Researcher: The site on this flavodoxin, from a PVC group organism, poses a chemical problem: its loops mix acidic side chains with aromatic rings and glycines, so a binder has to suit charge, greasy surface and bare backbone at once.

The target sequence is: MEKVHVVYGSTTGTTETIALRLANDFGTRAINIAGADVSAFDAEVLLLGSSTWGCGDLQDDWYGGLDLLGNLDLSGKKVAVFGCGDSVGFPDTFCDALAILADKAVERGAELIGRLPASAFPGVSSRCLQDGRLIGLALDELNEPGETDGRIATFEESVRKDAAL

The starting nanobody, numbered sequentially and not by an antibody scheme, is: QVQLVESGGGLVQAGGSLRLSCGASGTTLPIYGAGWYRQASGKQRELVASIASYGYTKYADSVKGRFTISRDNAKNTVYLQMNSLKPEDTAVYYCKAAFRLGDVQFPYWGQGTQVTVSS

This is the structural model for those sequences.
Amino acid sequence: MEKVHVVYGSTTGTTETIALRLANDFGTRAINIAGADVSAFDAEVLLLGSSTWGCGDLQDDWYGGLDLLGNLDLSGKKVAVFGCGDSVGFPDTFCDALAILADKAVERGAELIGRLPASAFPGVSSRCLQDGRLIGLALDELNEPGETDGRIATFEESVRKDAAL
Amino acid sequence: QVQLVESGGGLVQAGGSLRLSCGASGTTLPIYGAGWYRQASGKQRELVASIASYGYTKYADSVKGRFTISRDNAKNTVYLQMNSLKPEDTAVYYCKAAFRLGDVQFPYWGQGTQVTVSS
Repeated sequence: MEKVHVVYGSTTGTTETIALRLANDFGTRAINIAGADVSAFDAEVLLLGSSTWGCGDLQDDWYGGLDLLGNLDLSGKKVAVFGCGDSVGFPDTFCDALAILADKAVERGAELIGRLPASAFPGVSSRCLQDGRLIGLALDELNEPGETDGRIATFEESVRKDAAL
Repeated sequence: QVQLVESGGGLVQAGGSLRLSCGASGTTLPIYGAGWYRQASGKQRELVASIASYGYTKYADSVKGRFTISRDNAKNTVYLQMNSLKPEDTAVYYCKAAFRLGDVQFPYWGQGTQVTVSS
């Protein structure tokens, strides 16, 4: 069983770019959920990434991925979530995909890790904010691309601490 | 320009049913994802139901089992079937739809349709 897998769904490549960067930083590879099987989730630590589309929806390929996760027992695994959204155009559903992935993983027994302070997005009232904190790495490449490097660094530090990496 | 037009609202007795429709005009782009929101007088607008481009649906807890969101891609239209209506469902109901062009999506809101549920 590998230590870390990065598993992502991406339509236009933005979330893919983030996934490749995370995979490089954790010394692993990024696995596209499109066409994946359950072996994509065969790691102790899972970084699950999806862009948010529509009215708070997962990237399309992830709906098959939810079916795969629904048949797994994730007990003993640690899961962190990441993804891109538009905090200005869609503040009510910004990065809701992260919540969908996190909820499924926790339902299947995983521990959610990699949470961040919520102050980065004061106008957002979406599901990516829980108990005053972001549930994972929420990025806005459209409106705030200059913040991405710092946000990734903080997320990686949180994940490494929470997973003893 | 793109317009979302809601229809099907009105006055109904408690326990009754209504079906809301939301059609897109002024575009050739299909609705990518859509949702129904409602705003009661003096309250914040809240998400009632949403449907993804792939067909996945989500519901507010207050309406689960009573409301059903659906879509007809051939008509570029989204529906909200509202059953077992209660006075607390009284609100202006808004359609929101996202359209996609390449790697950019943009939202449009309808103007709203009143639903009034009398006891």

Modeller: All the structures and effects on binding here come from a prediction model, so they are presumably reasonable guesses, not measurements. Each mutant is compared with the incumbent, the best design up to that point.

Researcher: What does G35P do in the binder's CDR1?

Modeller: The predicted effect is negative. G35 only grazes the target's C55, and with proline the model cannot place the binder reliably. Proline may crowd that spot or strain the backbone.

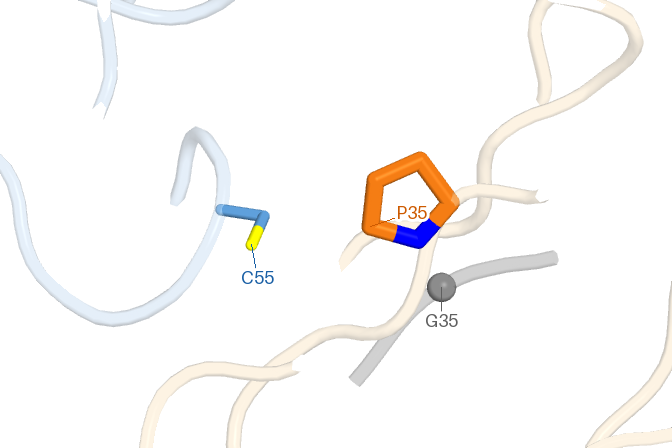
G35P beside the target's C55, with the old side chain gray, the new one orange and target residues blue. In every panel, a dashed line is a polar contact in that particular model; only those that persist from model to model count as bonds in the text.

Researcher: And G33L, in the same loop?

Modeller: Strongly negative, by prediction. The glycine lies lightly against the target's G54 and C55, while the mutant has no dependable binding position. There is probably too little room for leucine.

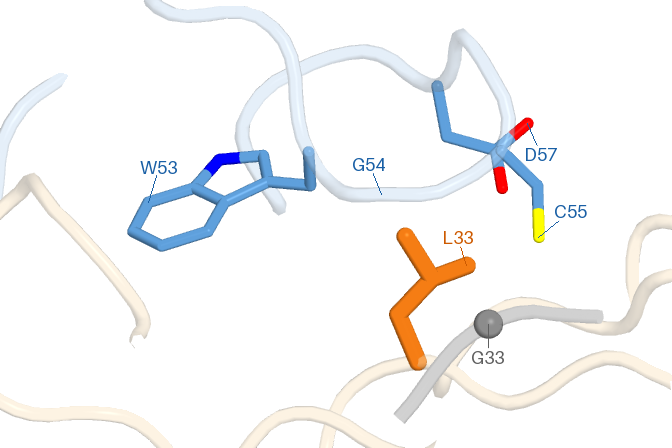
G33L with the target's W53, G54, C55 and D57.

Researcher: How does P107G fare in CDR3?

Modeller: Its predicted effect is negative. Proline rests on the target's G89 and F90, whereas glycine just brushes F90, and the binder's Q105 loses its hydrogen bond to the target's T52 backbone. The ring may both supply contact and hold CDR3 in shape.

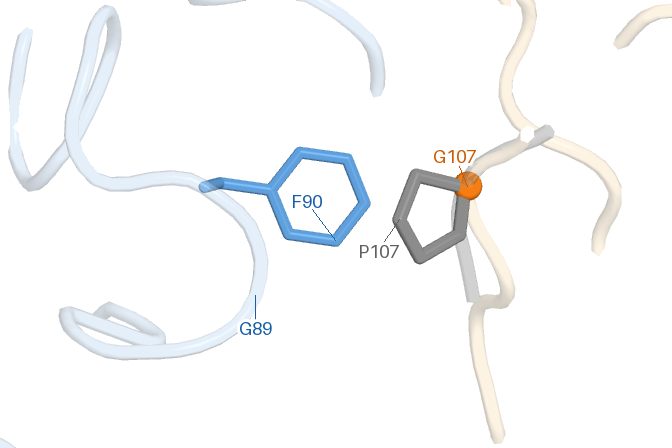
P107G near the target's G89 and F90.

Researcher: What about Y56L in CDR2?

Modeller: The prediction is negative. Both side chains lie against the target's Y63, so the contacts alone don't explain it. A flat ring may suit that tyrosine better than a branched chain does.

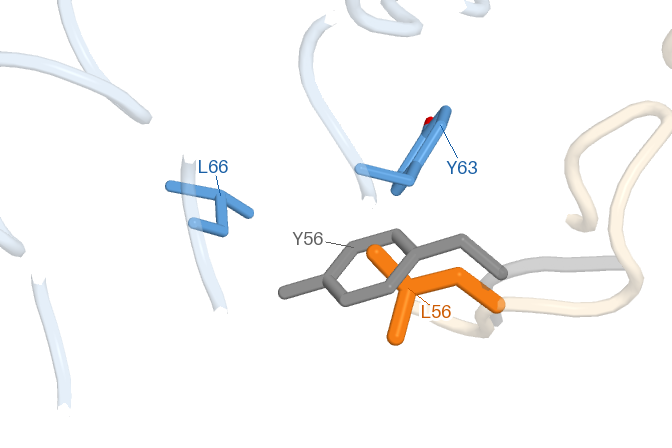
Y56L with the target's Y63 and L66.

Researcher: What happens with S50K, also in CDR2?

Modeller: The predicted effect is positive, and this mutant becomes the incumbent. Serine hardly reaches the target's C55 and D57. Lysine forms a salt bridge with D57 and hydrogen bonds to the backbone of C55 and G56, as suits a long side chain with a positive tip.

That apparently outweighs some losses. The binder's Y37 and K58 give up hydrogen bonds to the target's D92 and G56 backbone respectively, and its K96 leaves the target's F90.

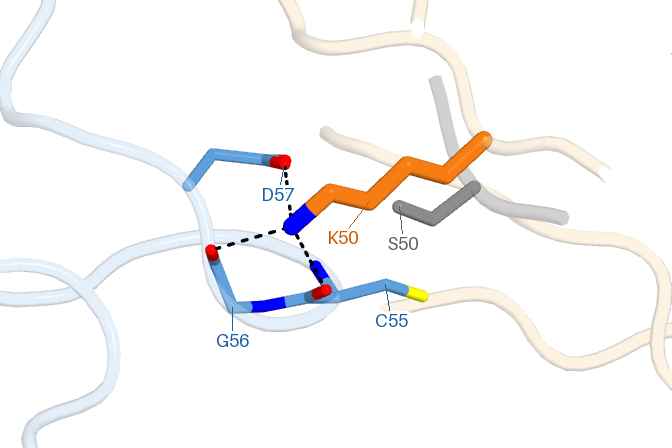
S50K with the target's C55, G56 and D57.

Researcher: What does Q105S do in CDR3?

Modeller: It has a large negative predicted effect. Glutamine hydrogen bonds to the backbone of the target's T52 and G54 while lying against W53 and F90. With serine, no trustworthy complex emerges, perhaps because it is too short to do those jobs.

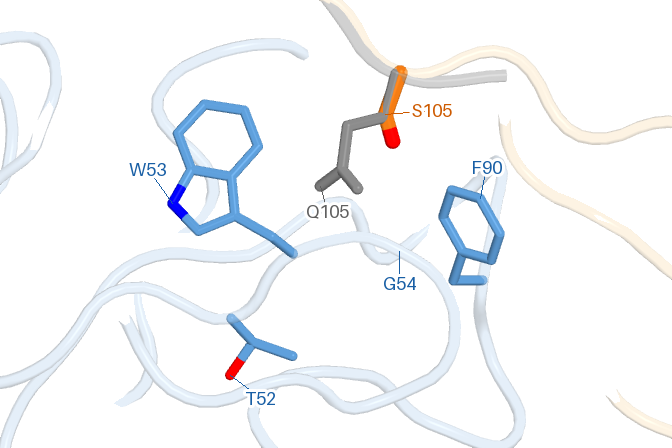
Q105S among the target's T52, W53, G54 and F90.

Researcher: And Y54K in CDR2?

Modeller: Here the prediction is strongly positive, so Y54K joins S50K in the incumbent. Tyrosine touches the target's D60 and Y63, and lysine keeps only D60, while the binder's K50 now also settles against the target's C55. A positive charge plausibly suits this acidic patch, but no salt bridge appears, and the contacts don't fully account for the size of the gain.

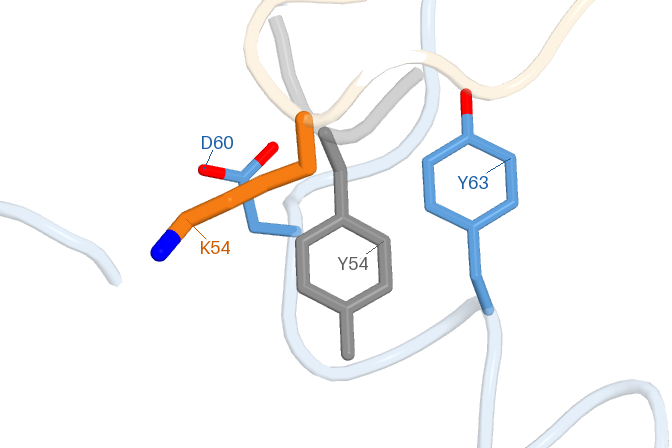
Y54K beside the target's D60 and Y63.

Researcher: What comes of Y32W in CDR1?

Modeller: The predicted effect is neutral, and the incumbent keeps its tyrosine. Either ring leans on the target's W53, so the larger one seems to add little.

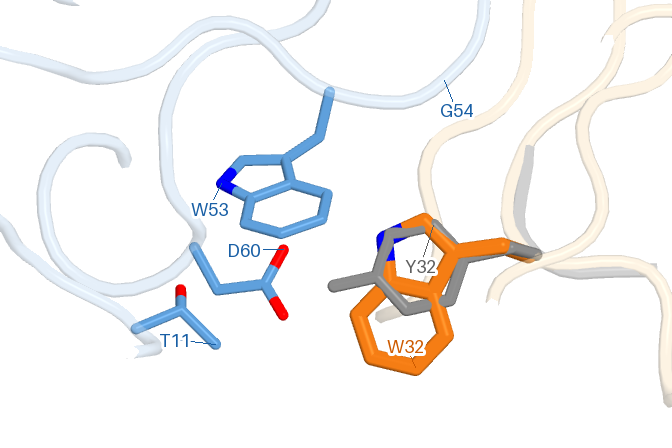
Y32W with the target's T11, W53, G54 and D60.

Researcher: How about P107E?

Modeller: Negative, in the prediction. Glutamate still meets the target's F90, as proline does, but brings a negative charge near the target's D92. The binder's K50 and A98 lose touch with C55 and F90 respectively. Its Y32 and Q105 gain contact with the target's G54, and Y32 hydrogen bonds to D60, without making up the difference. Repulsion may add to the cost of losing the proline ring.

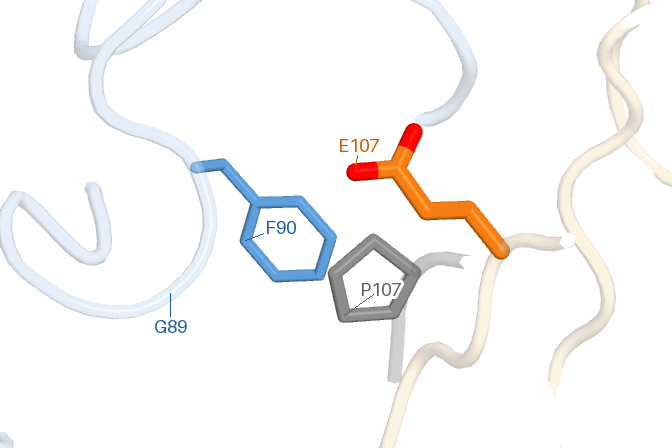
P107E near the target's G89 and F90.

Researcher: What does G35S do?

Modeller: The predicted effect is strongly negative. Serine presses on the target's C55, which glycine only skims, and the binder's K50 loses both its side-chain contact and its backbone hydrogen bond with C55. Even a small addition here seems to displace a more useful interaction.

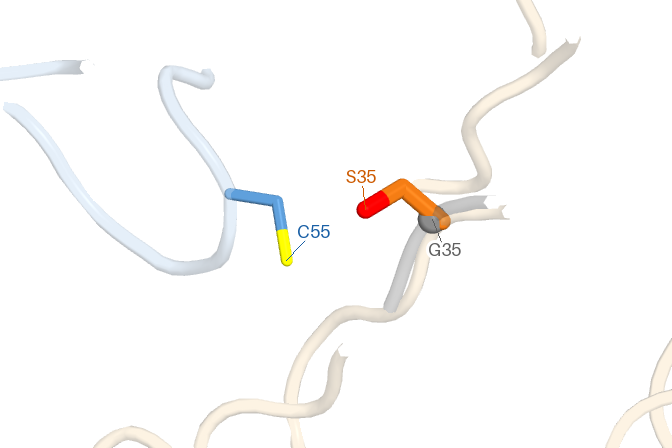
G35S beside the target's C55.

Researcher: And P107Y?

Modeller: It comes out negative in the prediction. Tyrosine keeps the contact with the target's F90 and adds a hydrogen bond to the G89 backbone. The binder's Y32 also bonds to the target's D60, though its A98 comes away from F90. Glycine, glutamate and tyrosine all fall short, which suggests that proline's shape matters more than extra bonds.

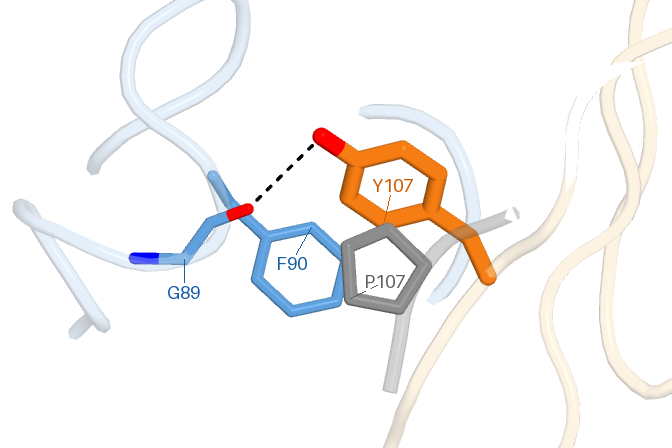
P107Y with the target's G89 and F90.

Researcher: What is the effect of Y32K?

Modeller: A large negative one is predicted. Tyrosine sits against the target's W53, but lysine finds no lasting partner. Since tryptophan is tolerated, this position probably needs a ring, despite the target's overall acidity.

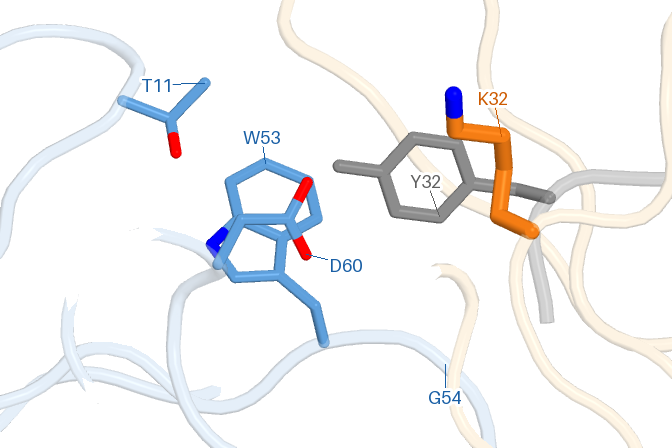
Y32K with the target's T11, W53, G54 and D60.

Researcher: How does G35K fare?

Modeller: The prediction is strongly negative. In place of glycine's light touch on the target's C55, there is no reliable docking to inspect. Taken with proline and serine, this suggests that the position has no room for a side chain.

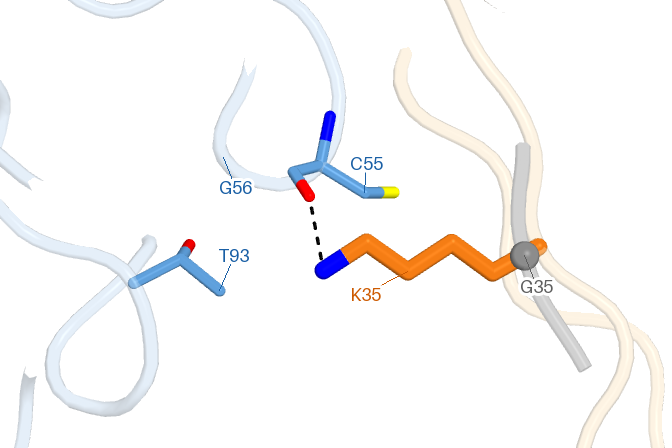
G35K near the target's C55, G56 and T93.

Researcher: What about K50I?

Modeller: Its predicted effect is strongly negative. Isoleucine touches the target's C55 and T93, but cannot make lysine's salt bridge to D57 or its hydrogen bonds to the C55 and G56 backbone.

The whole binder shifts. Its Y37 regains the target's D92 and its Y32 reaches G54, but its S53 and K54 lose their interactions with D60, and its K96 leaves C55. Lysine's charged tip seems to anchor the arrangement in a way that neither serine nor a greasy chain can.

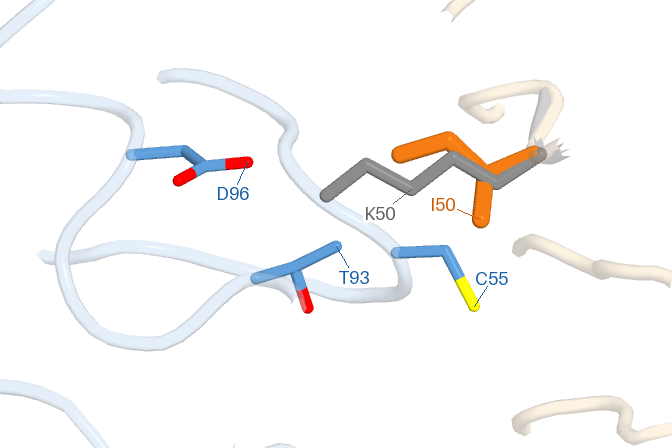
K50I with the target's C55, T93 and D96, the old binder laid onto the new pose.

Researcher: What does Q105L do?

Modeller: Strongly negative is the prediction, and the binder's placement becomes uncertain. Leucine could in principle cover the target's W53 and F90 as glutamine does, but its side chain cannot hydrogen bond to the G54 backbone. Similar bulk appears not to be enough.

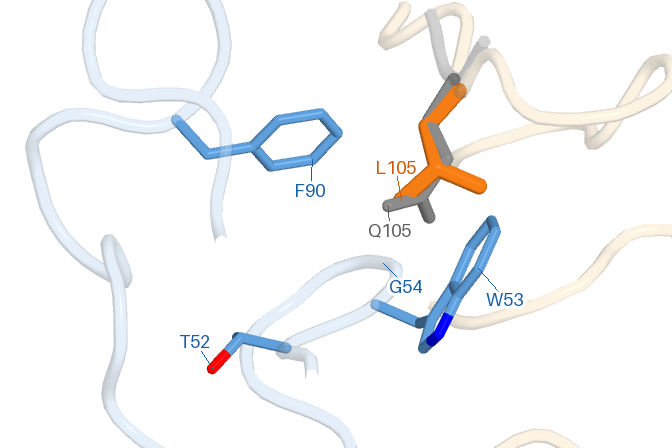
Q105L among the target's T52, W53, G54 and F90.

Researcher: And A52W in CDR2?

Modeller: The model predicts a large negative effect. Alanine nestles against the target's D57 and Y63, and with tryptophan no convincing complex forms. The space likely takes a methyl group but not a double ring.

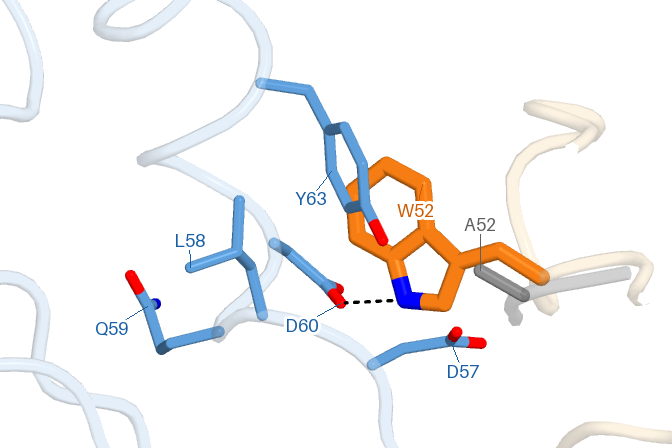
A52W with the target's D57, L58, Q59, D60 and Y63.

Researcher: What happens with S53N, next to it?

Modeller: The predicted effect is positive, and the edit enters the incumbent. Serine and asparagine both hydrogen bond to the target's D60, so the contacts don't show why. The longer amide may meet the carboxylate at a better distance or angle.

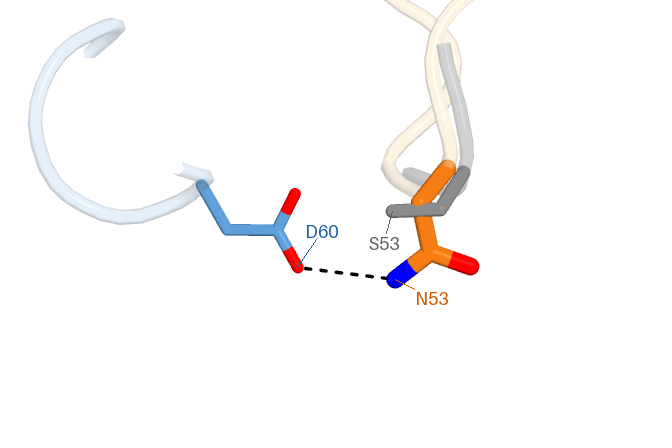
S53N beside the target's D60.

Researcher: How about Q105V?

Modeller: It is predicted to be strongly negative. Glutamine bonds to the backbone of the target's T52 and G54 and rests against W53 and F90, whereas the valine mutant cannot be positioned with confidence. Serine, leucine and valine all lack the combination of reach and a polar tip, which is probably what this spot requires.

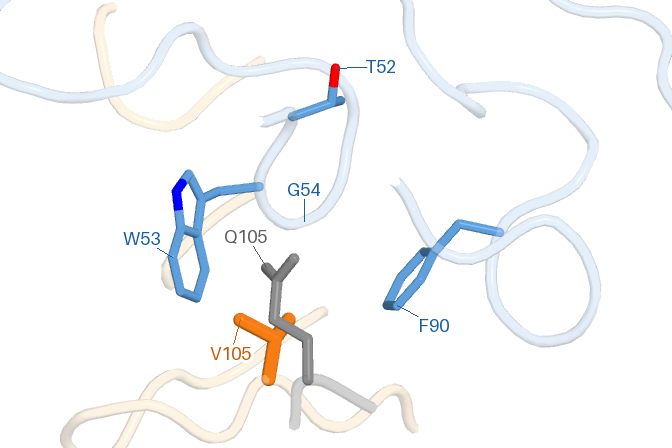
Q105V among the target's T52, W53, G54 and F90.

Researcher: Which design is best overall?

Modeller: The one carrying S50K/Y54K/S53N. It is predicted to be far better than the starting nanobody, and its interface is modelled with confidence.

Its sequence is: QVQLVESGGGLVQAGGSLRLSCGASGTTLPIYGAGWYRQASGKQRELVAKIANKGYTKYADSVKGRFTISRDNAKNTVYLQMNSLKPEDTAVYYCKAAFRLGDVQFPYWGQGTQVTVSS

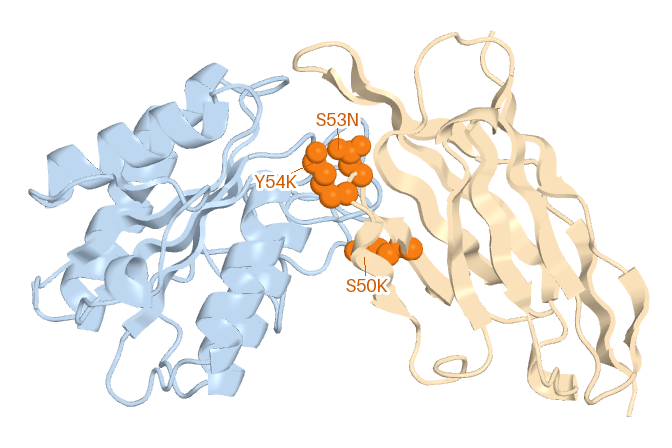
The final complex, with the target pale blue, the binder pale orange and the side chains that differ from the start as orange spheres.

Researcher: So what does this target want from a binder?

Modeller: The predictions favor positive and polar side chains in CDR2, facing the target's acids. That means lysine at binder position 50 for D57 and the adjacent backbone, with asparagine at 53 and lysine at 54 for D60.

Around the target's rings, they favor glutamine at binder position 105, which touches W53 and F90 while bonding to backbone. They also favor proline at 107 against F90, an aromatic at 32 against W53, and tyrosine over leucine at 56 against Y63. In the binder's CDR3, K96 pairs with the target's D92, A98 meets G54 and F90, R100 meets W53 and D103 meets T12, though no mutant tests them.

They argue against bulk where the binder comes close to the target, so G33, G35 and A52 are best left small. They also disfavor an acid at 107, lysine in place of the ring at 32, and greasy replacements for the polar tips at 50 and 105.